Interviewer: The target is a winged helix-turn-helix transcriptional regulator from Eubacteriales.

Target sequence: MMMNGHGLDISVEAYREAAKELDRVWSRLSRACGLSEGEYWALVMIREGCTTQTEISEQLSMNKQTVHSALKQLIRRGIVRLETQPGNLRVKEIVLTEAGESFTEKYVDTMMDIEERVWNELTKAERREMIRASQKYNRLLKKALEQYFES

Starting binder: SMREVYERAEEAYERYVASGSIDEELKRELISAALDAVELLIEIIRARGVDSLQGKMALAQARWYRRKLREGGYAKSIAENLLILYDVMLE

The predicted pose of the binder on its target:
Amino acid sequence: MMMNGHGLDISVEAYREAAKELDRVWSRLSRACGLSEGEYWALVMIREGCTTQTEISEQLSMNKQTVHSALKQLIRRGIVRLETQPGNLRVKEIVLTEAGESFTEKYVDTMMDIEERVWNELTKAERREMIRASQKYNRLLKKALEQYFES
Amino acid sequence: SMREVYERAEEAYERYVASGSIDEELKRELISAALDAVELLIEIIRARGVDSLQGKMALAQARWYRRKLREGGYAKSIAENLLILYDVMLE
């Protein structure tokens, strides 16, 4: 936390710098595994149970062309494949390949485990306050911007 | 209702913890209650939108919790984090 004048820096700029640092952490992961951000989050959704392009698009609020491009890349890299389901030949499901299972374990499962451990290193009070304060700030900003745009 | 889901999860969590966190029947009850809570959480996250980095992270974590609970693991820690979140949401 930065010091400013007679105490801790409590400015919005300090908050924004913390948020940018988080973005850099996730960007580093993308570079390490060779996936774009969209490709990475599509893979995460597949790991956590999405089996169709439509599901991924809806869950991530990503347009269908972006999801399609992400899946083409994941298929090209041998991470996923499309499989026709018995009893519904019109729908192909996204399935992790054997190589995709290993890749996902290394870059998705491990990261989720790390983040959960780091989160639980915070006290209950810290976890609660981070959630509460963030939600309150977002709510207040949304209200102020709605009023601004209506004027 | 979200209140009913929260109360069931809280009761199951408290009983499991009071037992010394070793009672397998109470663990199964906690997992069941936590799964209901995480399904509701997934719907809430989707309804709020996931076009931001934070929204995508939240959805991923909620679905990860669901998968871990289905595997029979992390019941105590996941339930604790769900209860903290719901307590904040109900204020």

Designer: All structures and outcomes here are computed, so they reflect how a model scores the interface rather than any measured binding.

Interviewer: What happens when the binder takes Leu53→Glu and Trp64→Gln?

Designer: The variant is far inferior by the score, and the starting design remains the reference, the best so far. Both residues lie in binder helix 3, where Leu53 rests against the target's Trp26 and Trp41, and Trp64 covers its Met112, Asp113 and Glu116. The variant cannot be placed reliably on the target. Losing hydrophobic surface is a plausible cause, though either replacement could be responsible.

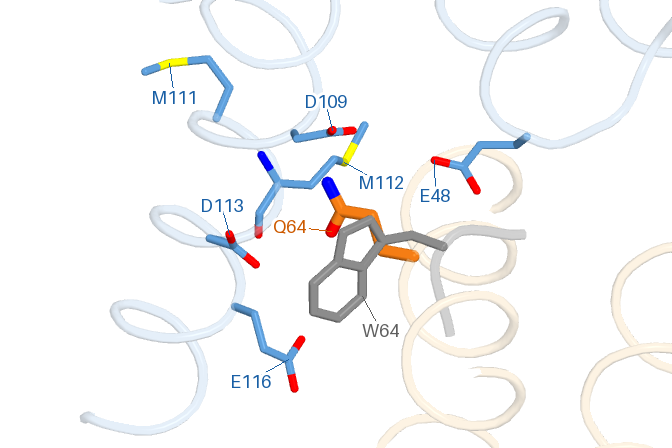
Trp64→Gln near the target's Met112, Asp113 and Glu116, overlaid on the earlier pose, with the old side chain gray, the new one orange and target residues blue. Here and below, any dashes link polar atoms that lie close in one sampled model; only those that persist from model to model count as bonds in the text.

Interviewer: And Asn81→Ala with Leu85→Lys, in binder helix 4?

Designer: They bring a large predicted loss. Asn81 hydrogen-bonds to the target's Glu116, Asn120 and Arg127, while Leu85 only grazes its Ile131 and Gln135. Alanine cannot make those bonds, and lysine brings charge near a hydrophobic side chain. Either might explain why the model no longer settles on a pose.

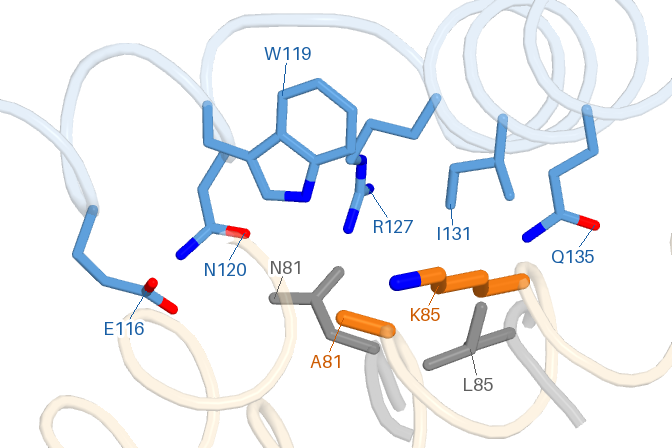
Asn81→Ala and Leu85→Lys, overlaid on the earlier pose, near the target's Glu116, Asn120, Arg127 and Ile131.

Interviewer: What does Ala47→Glu do in binder helix 2?

Designer: It ranks far lower. Ala47 has no persistent contact with the target, yet the variant has no dependable pose, so the contacts offer no explanation. A larger, charged side chain may disturb the binder's own fold.

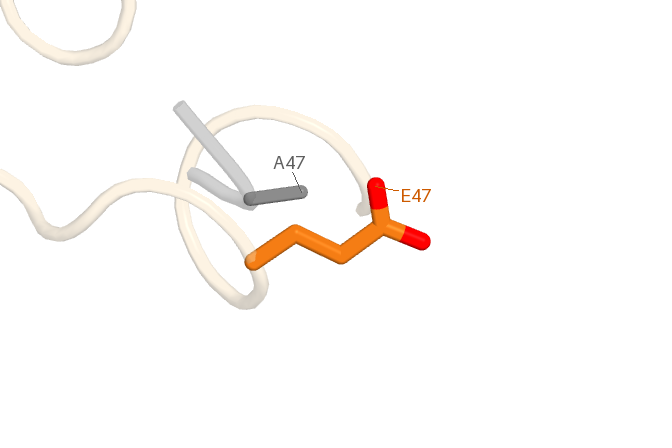
Ala47→Glu, overlaid on the earlier pose, with no target residue close enough to show.

Interviewer: How does Ala60→Ile fare in helix 3?

Designer: The modelled interface deteriorates. Alanine sits against the target's Trp41, and isoleucine also reaches its Val44 and Met112. However, the binder's Leu53 and Lys56 lose contact with Trp41, and its Met57 with Trp26. I infer that the branched side chain props the helix away from the target.

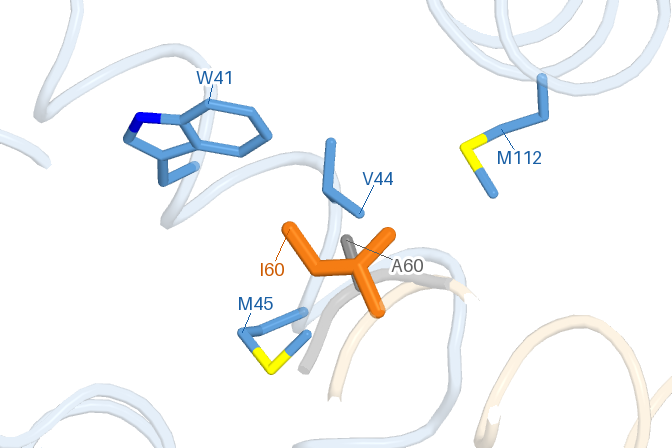
Ala60→Ile beside the target's Trp41, Val44 and Met112.

Interviewer: What about Trp64→Tyr together with Ser77→Arg?

Designer: The ranking is essentially unchanged, so the reference stays. Tyrosine still lies against the target's Met112 and Glu116, and it hydrogen-bonds to Asp113. In binder helix 4, Ser77 only brushes the target's Glu116 and Asn120, whereas arginine rests on Asn120. Another aromatic ring seems acceptable at 64, although the two effects could be cancelling.

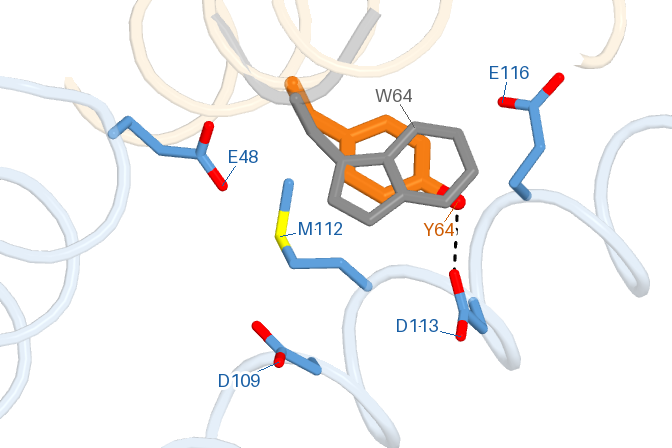
Trp64→Tyr beside the target's Met112, Asp113 and Glu116.

Interviewer: What comes of Met57→Gly and Gln61→Arg, both in helix 3?

Designer: This is a predicted gain, and the variant becomes the reference. Gln61 hydrogen-bonds to the target's Glu116. Arginine forms salt bridges with both Glu115 and Glu116, lies along Met112 and hydrogen-bonds to its backbone. Glycine gives up methionine's packing against the target's Trp26 and Trp41, retaining only a faint touch on Trp41. Elsewhere, the binder's Lys56 gains a hydrogen bond to the target's Leu60 backbone, and its Val88 slips off Arg128. A long cation suits that acidic patch, but this round cannot divide the credit between the replacements.

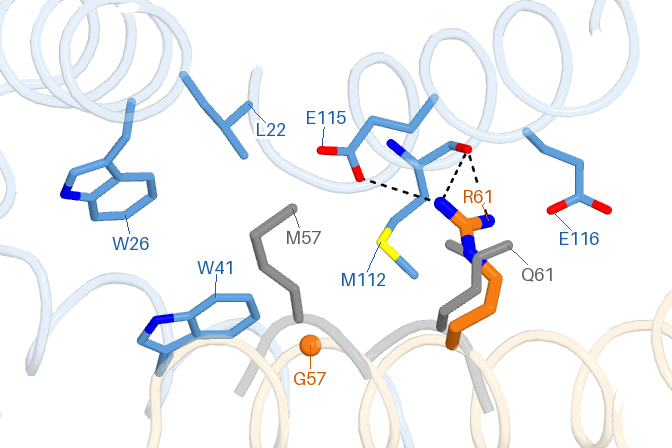
Gln61→Arg and Met57→Gly with the target's Trp26, Trp41, Met112, Glu115 and Glu116.

Interviewer: On that background, what does Arg63→Phe do in the same helix?

Designer: It is superior by the score and joins the reference. Arginine lies against the target's Met45 and Glu48, hydrogen-bonding to Gln59 and the Glu48 backbone. Phenylalanine loses those bonds but packs against the same residues. The binder's Arg46 now hydrogen-bonds to Gln59, and its Val88 returns to Arg128, while its Trp64 leaves Glu48. Despite its polar residues, this site appears to prefer a ring covering the methionine and the neighbouring carbon chains.

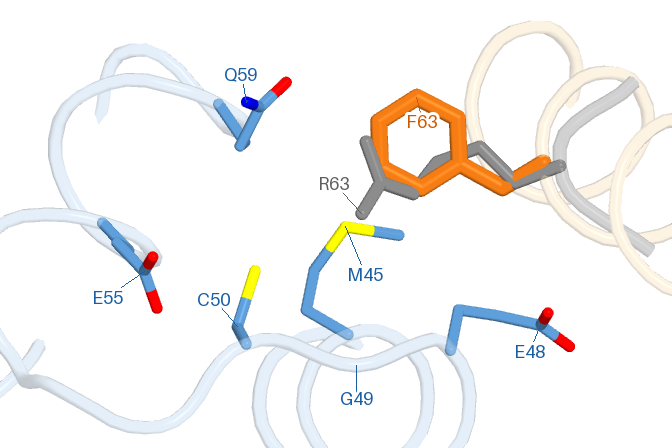
Arg63→Phe among the target's Met45, Glu48 and Gln59.

Interviewer: And Arg61→Met?

Designer: That is expected to hurt badly, and no convincing pose emerges. Methionine could in principle lie along the target's Met112, but it can neither donate a hydrogen bond to that backbone nor pair with Glu115 and Glu116. Glutamine and arginine both support an interface here, which suggests that this position needs a polar donor.

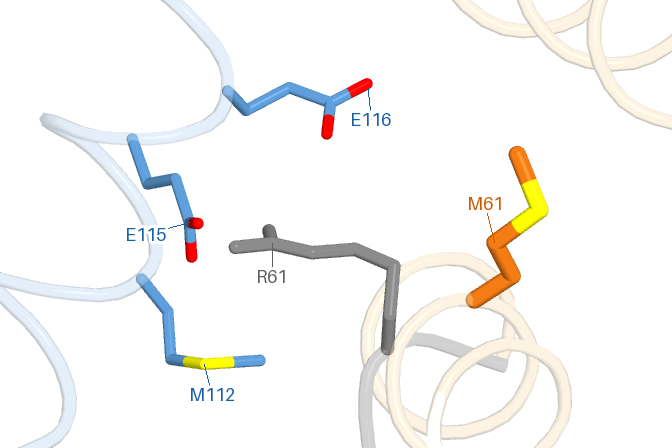
Arg61→Met, overlaid on the earlier pose, near the target's Met112, Glu115 and Glu116.

Interviewer: What follows from Asp87→Gly and Glu91→Ile, at the binder's C-terminal end?

Designer: The score is about level, and neither is kept. Both acids form salt bridges with the target's Arg128, and neither new residue holds a lasting contact. The binder's Tyr74 picks up a hydrogen bond to the target's Asp113. Either that compensates, or these peripheral salt bridges contribute little.

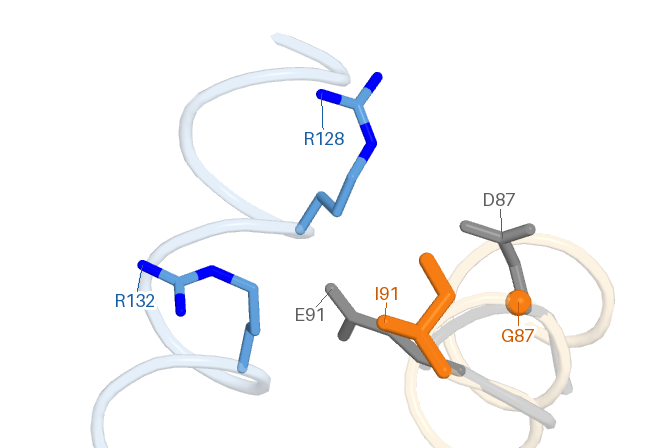
Asp87→Gly and Glu91→Ile near the target's Arg128 and Arg132.

Interviewer: How does Arg46→Asn compare, in helix 2?

Designer: It ranks lower than the reference, although asparagine preserves the hydrogen bond to the target's Gln59. The binder's Val50 loses contact with Ser61 and its Trp64 with Asp113, while its Ser77 gains a hydrogen bond to Asn120. The shorter side chain may keep its bond only by shifting the whole binder.

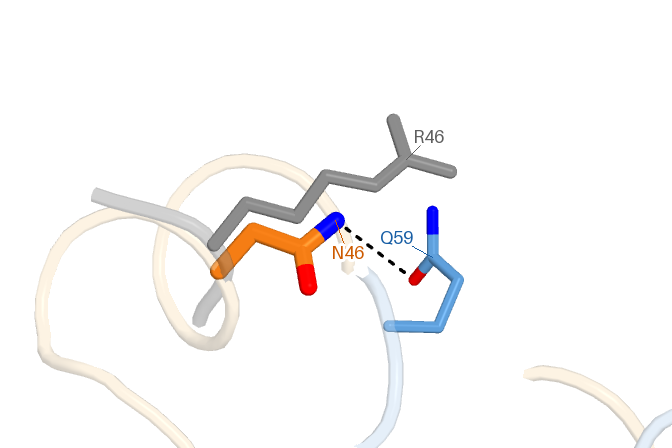
Arg46→Asn beside the target's Gln59.

Interviewer: What about Lys68→Met with Asn81→His?

Designer: The modelled interface deteriorates sharply, leaving no trustworthy pose. Lys68, in binder helix 3, only skims the target's Asp113. Histidine is polar, but its ring may not fit asparagine's hydrogen-bond network with the target's Glu116, Asn120 and Arg127. Both variants lacking Asn81 fare very poorly, which points to that residue, though each carries a second replacement.

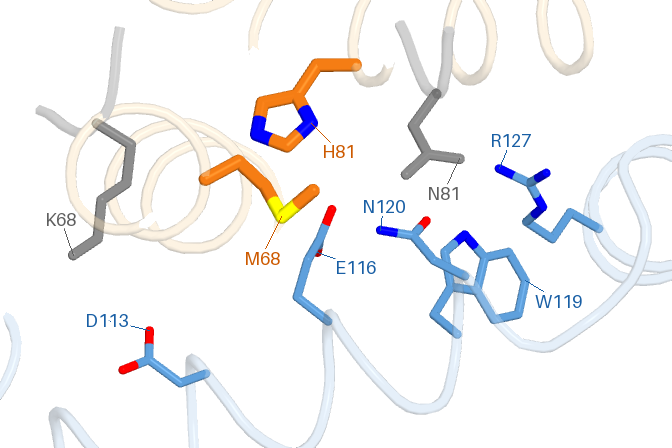
Asn81→His and Lys68→Met, overlaid on the earlier pose, near the target's Asp113, Glu116, Asn120 and Arg127.

Interviewer: What is the effect of Glu80→Arg in helix 4?

Designer: The result is a predicted loss. Glutamate's salt bridge with the target's Arg127 gives way to two positive charges close together, and the binder's Trp64 loses contact with Asp113. Repulsion is a likely contributor.

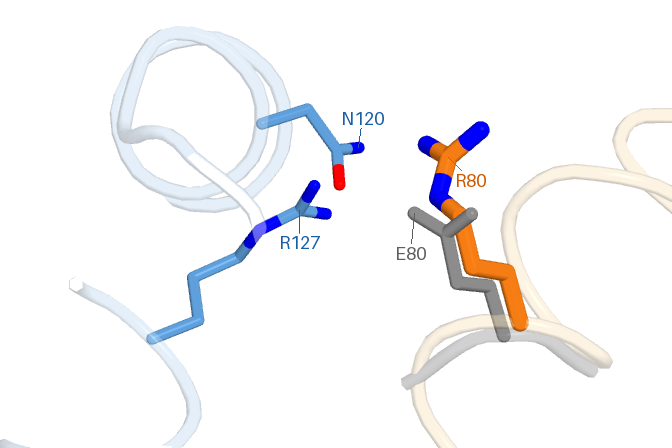
Glu80→Arg near the target's Asn120 and Arg127.

Interviewer: And Ser77→Asn with Leu85→Met, in that same helix?

Designer: They make no appreciable difference to the ranking, so the reference holds. Asparagine, like serine, just grazes the target's Asn120. Methionine keeps leucine's light touch on Ile131 but misses Gln135, and the binder's Trp64 regains Glu48. These marginal positions seem to tolerate conservative changes.

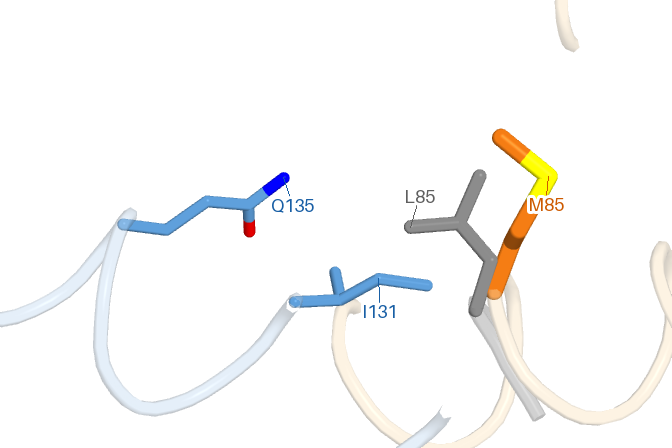
Leu85→Met near the target's Ile131 and Gln135.

Interviewer: What does Val50→Ile do in the loop before helix 3?

Designer: It roughly ties with the reference and is not adopted. Valine nestles against the target's Leu60 and Ser61, and isoleucine extends that contact to Gln59. There is apparently room for the extra carbon, but little reward.

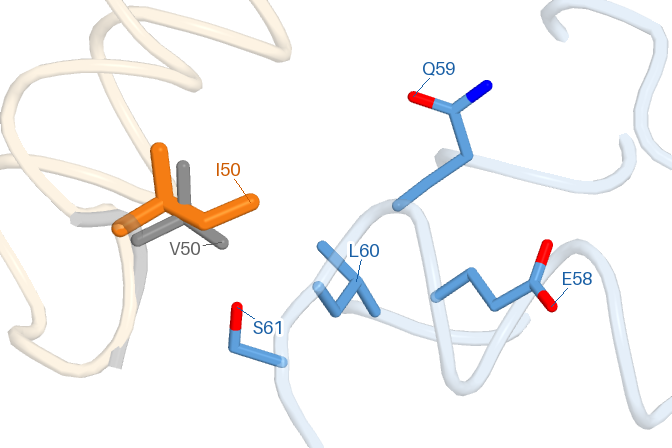
Val50→Ile beside the target's Gln59, Leu60 and Ser61.

Interviewer: How does Glu80→Met turn out?

Designer: The prediction hardly moves, and glutamate stays. Methionine gives up the salt bridge to the target's Arg127 and leans against Lys124. The bridge therefore looks replaceable, and the earlier loss with arginine more likely comes from its positive charge.

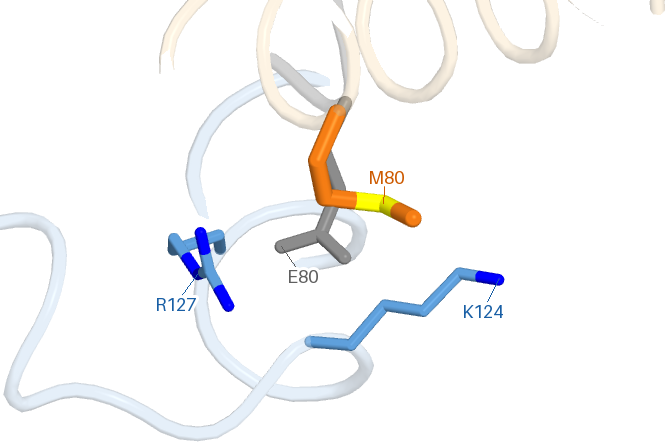
Glu80→Met near the target's Lys124 and Arg127.

Interviewer: Which design is best overall?

Designer: The one carrying Met57→Gly, Gln61→Arg and Arg63→Phe. It ranks far higher than the start, and its interface is modelled with confidence.

Final binder: SMREVYERAEEAYERYVASGSIDEELKRELISAALDAVELLIEIIRARGVDSLQGKGALARAFWYRRKLREGGYAKSIAENLLILYDVMLE

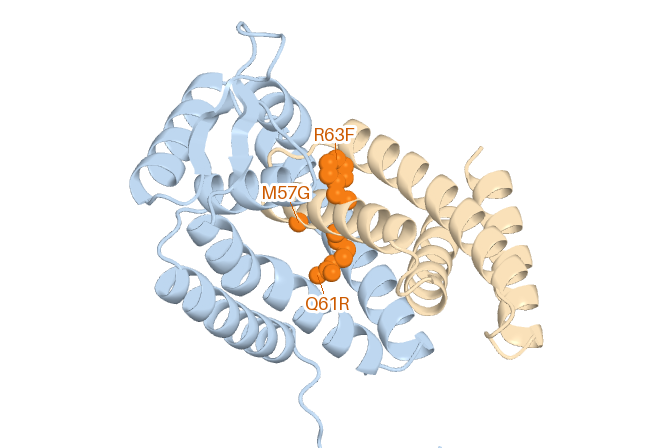
The whole final complex, with the target pale blue, the binder pale orange and the side chains that differ from the start as orange spheres.

Interviewer: What does this target want from a binder?

Designer: The predictions favor an interface carried by binder helices 3 and 4. In helix 3, they favor a small residue at 60 against the target's Trp41, a polar donor such as arginine at 61 facing Glu115 and Glu116, and phenylalanine at 63 over Met45. In helix 2, arginine is preferred to asparagine at 46. Less certainly, because the evidence comes from paired replacements, they favor a hydrophobic residue at 53, an aromatic ring at 64, and asparagine at 81 linking the target's Glu116, Asn120 and Arg127.

Binder positions 50, 77, 87 and 91 look more forgiving, and 80 accepts glutamate or methionine. The predictions argue against bulk at 60, a nonpolar side chain at 61, positive charge at 80, and glutamate at 47, even though that position lies away from the target.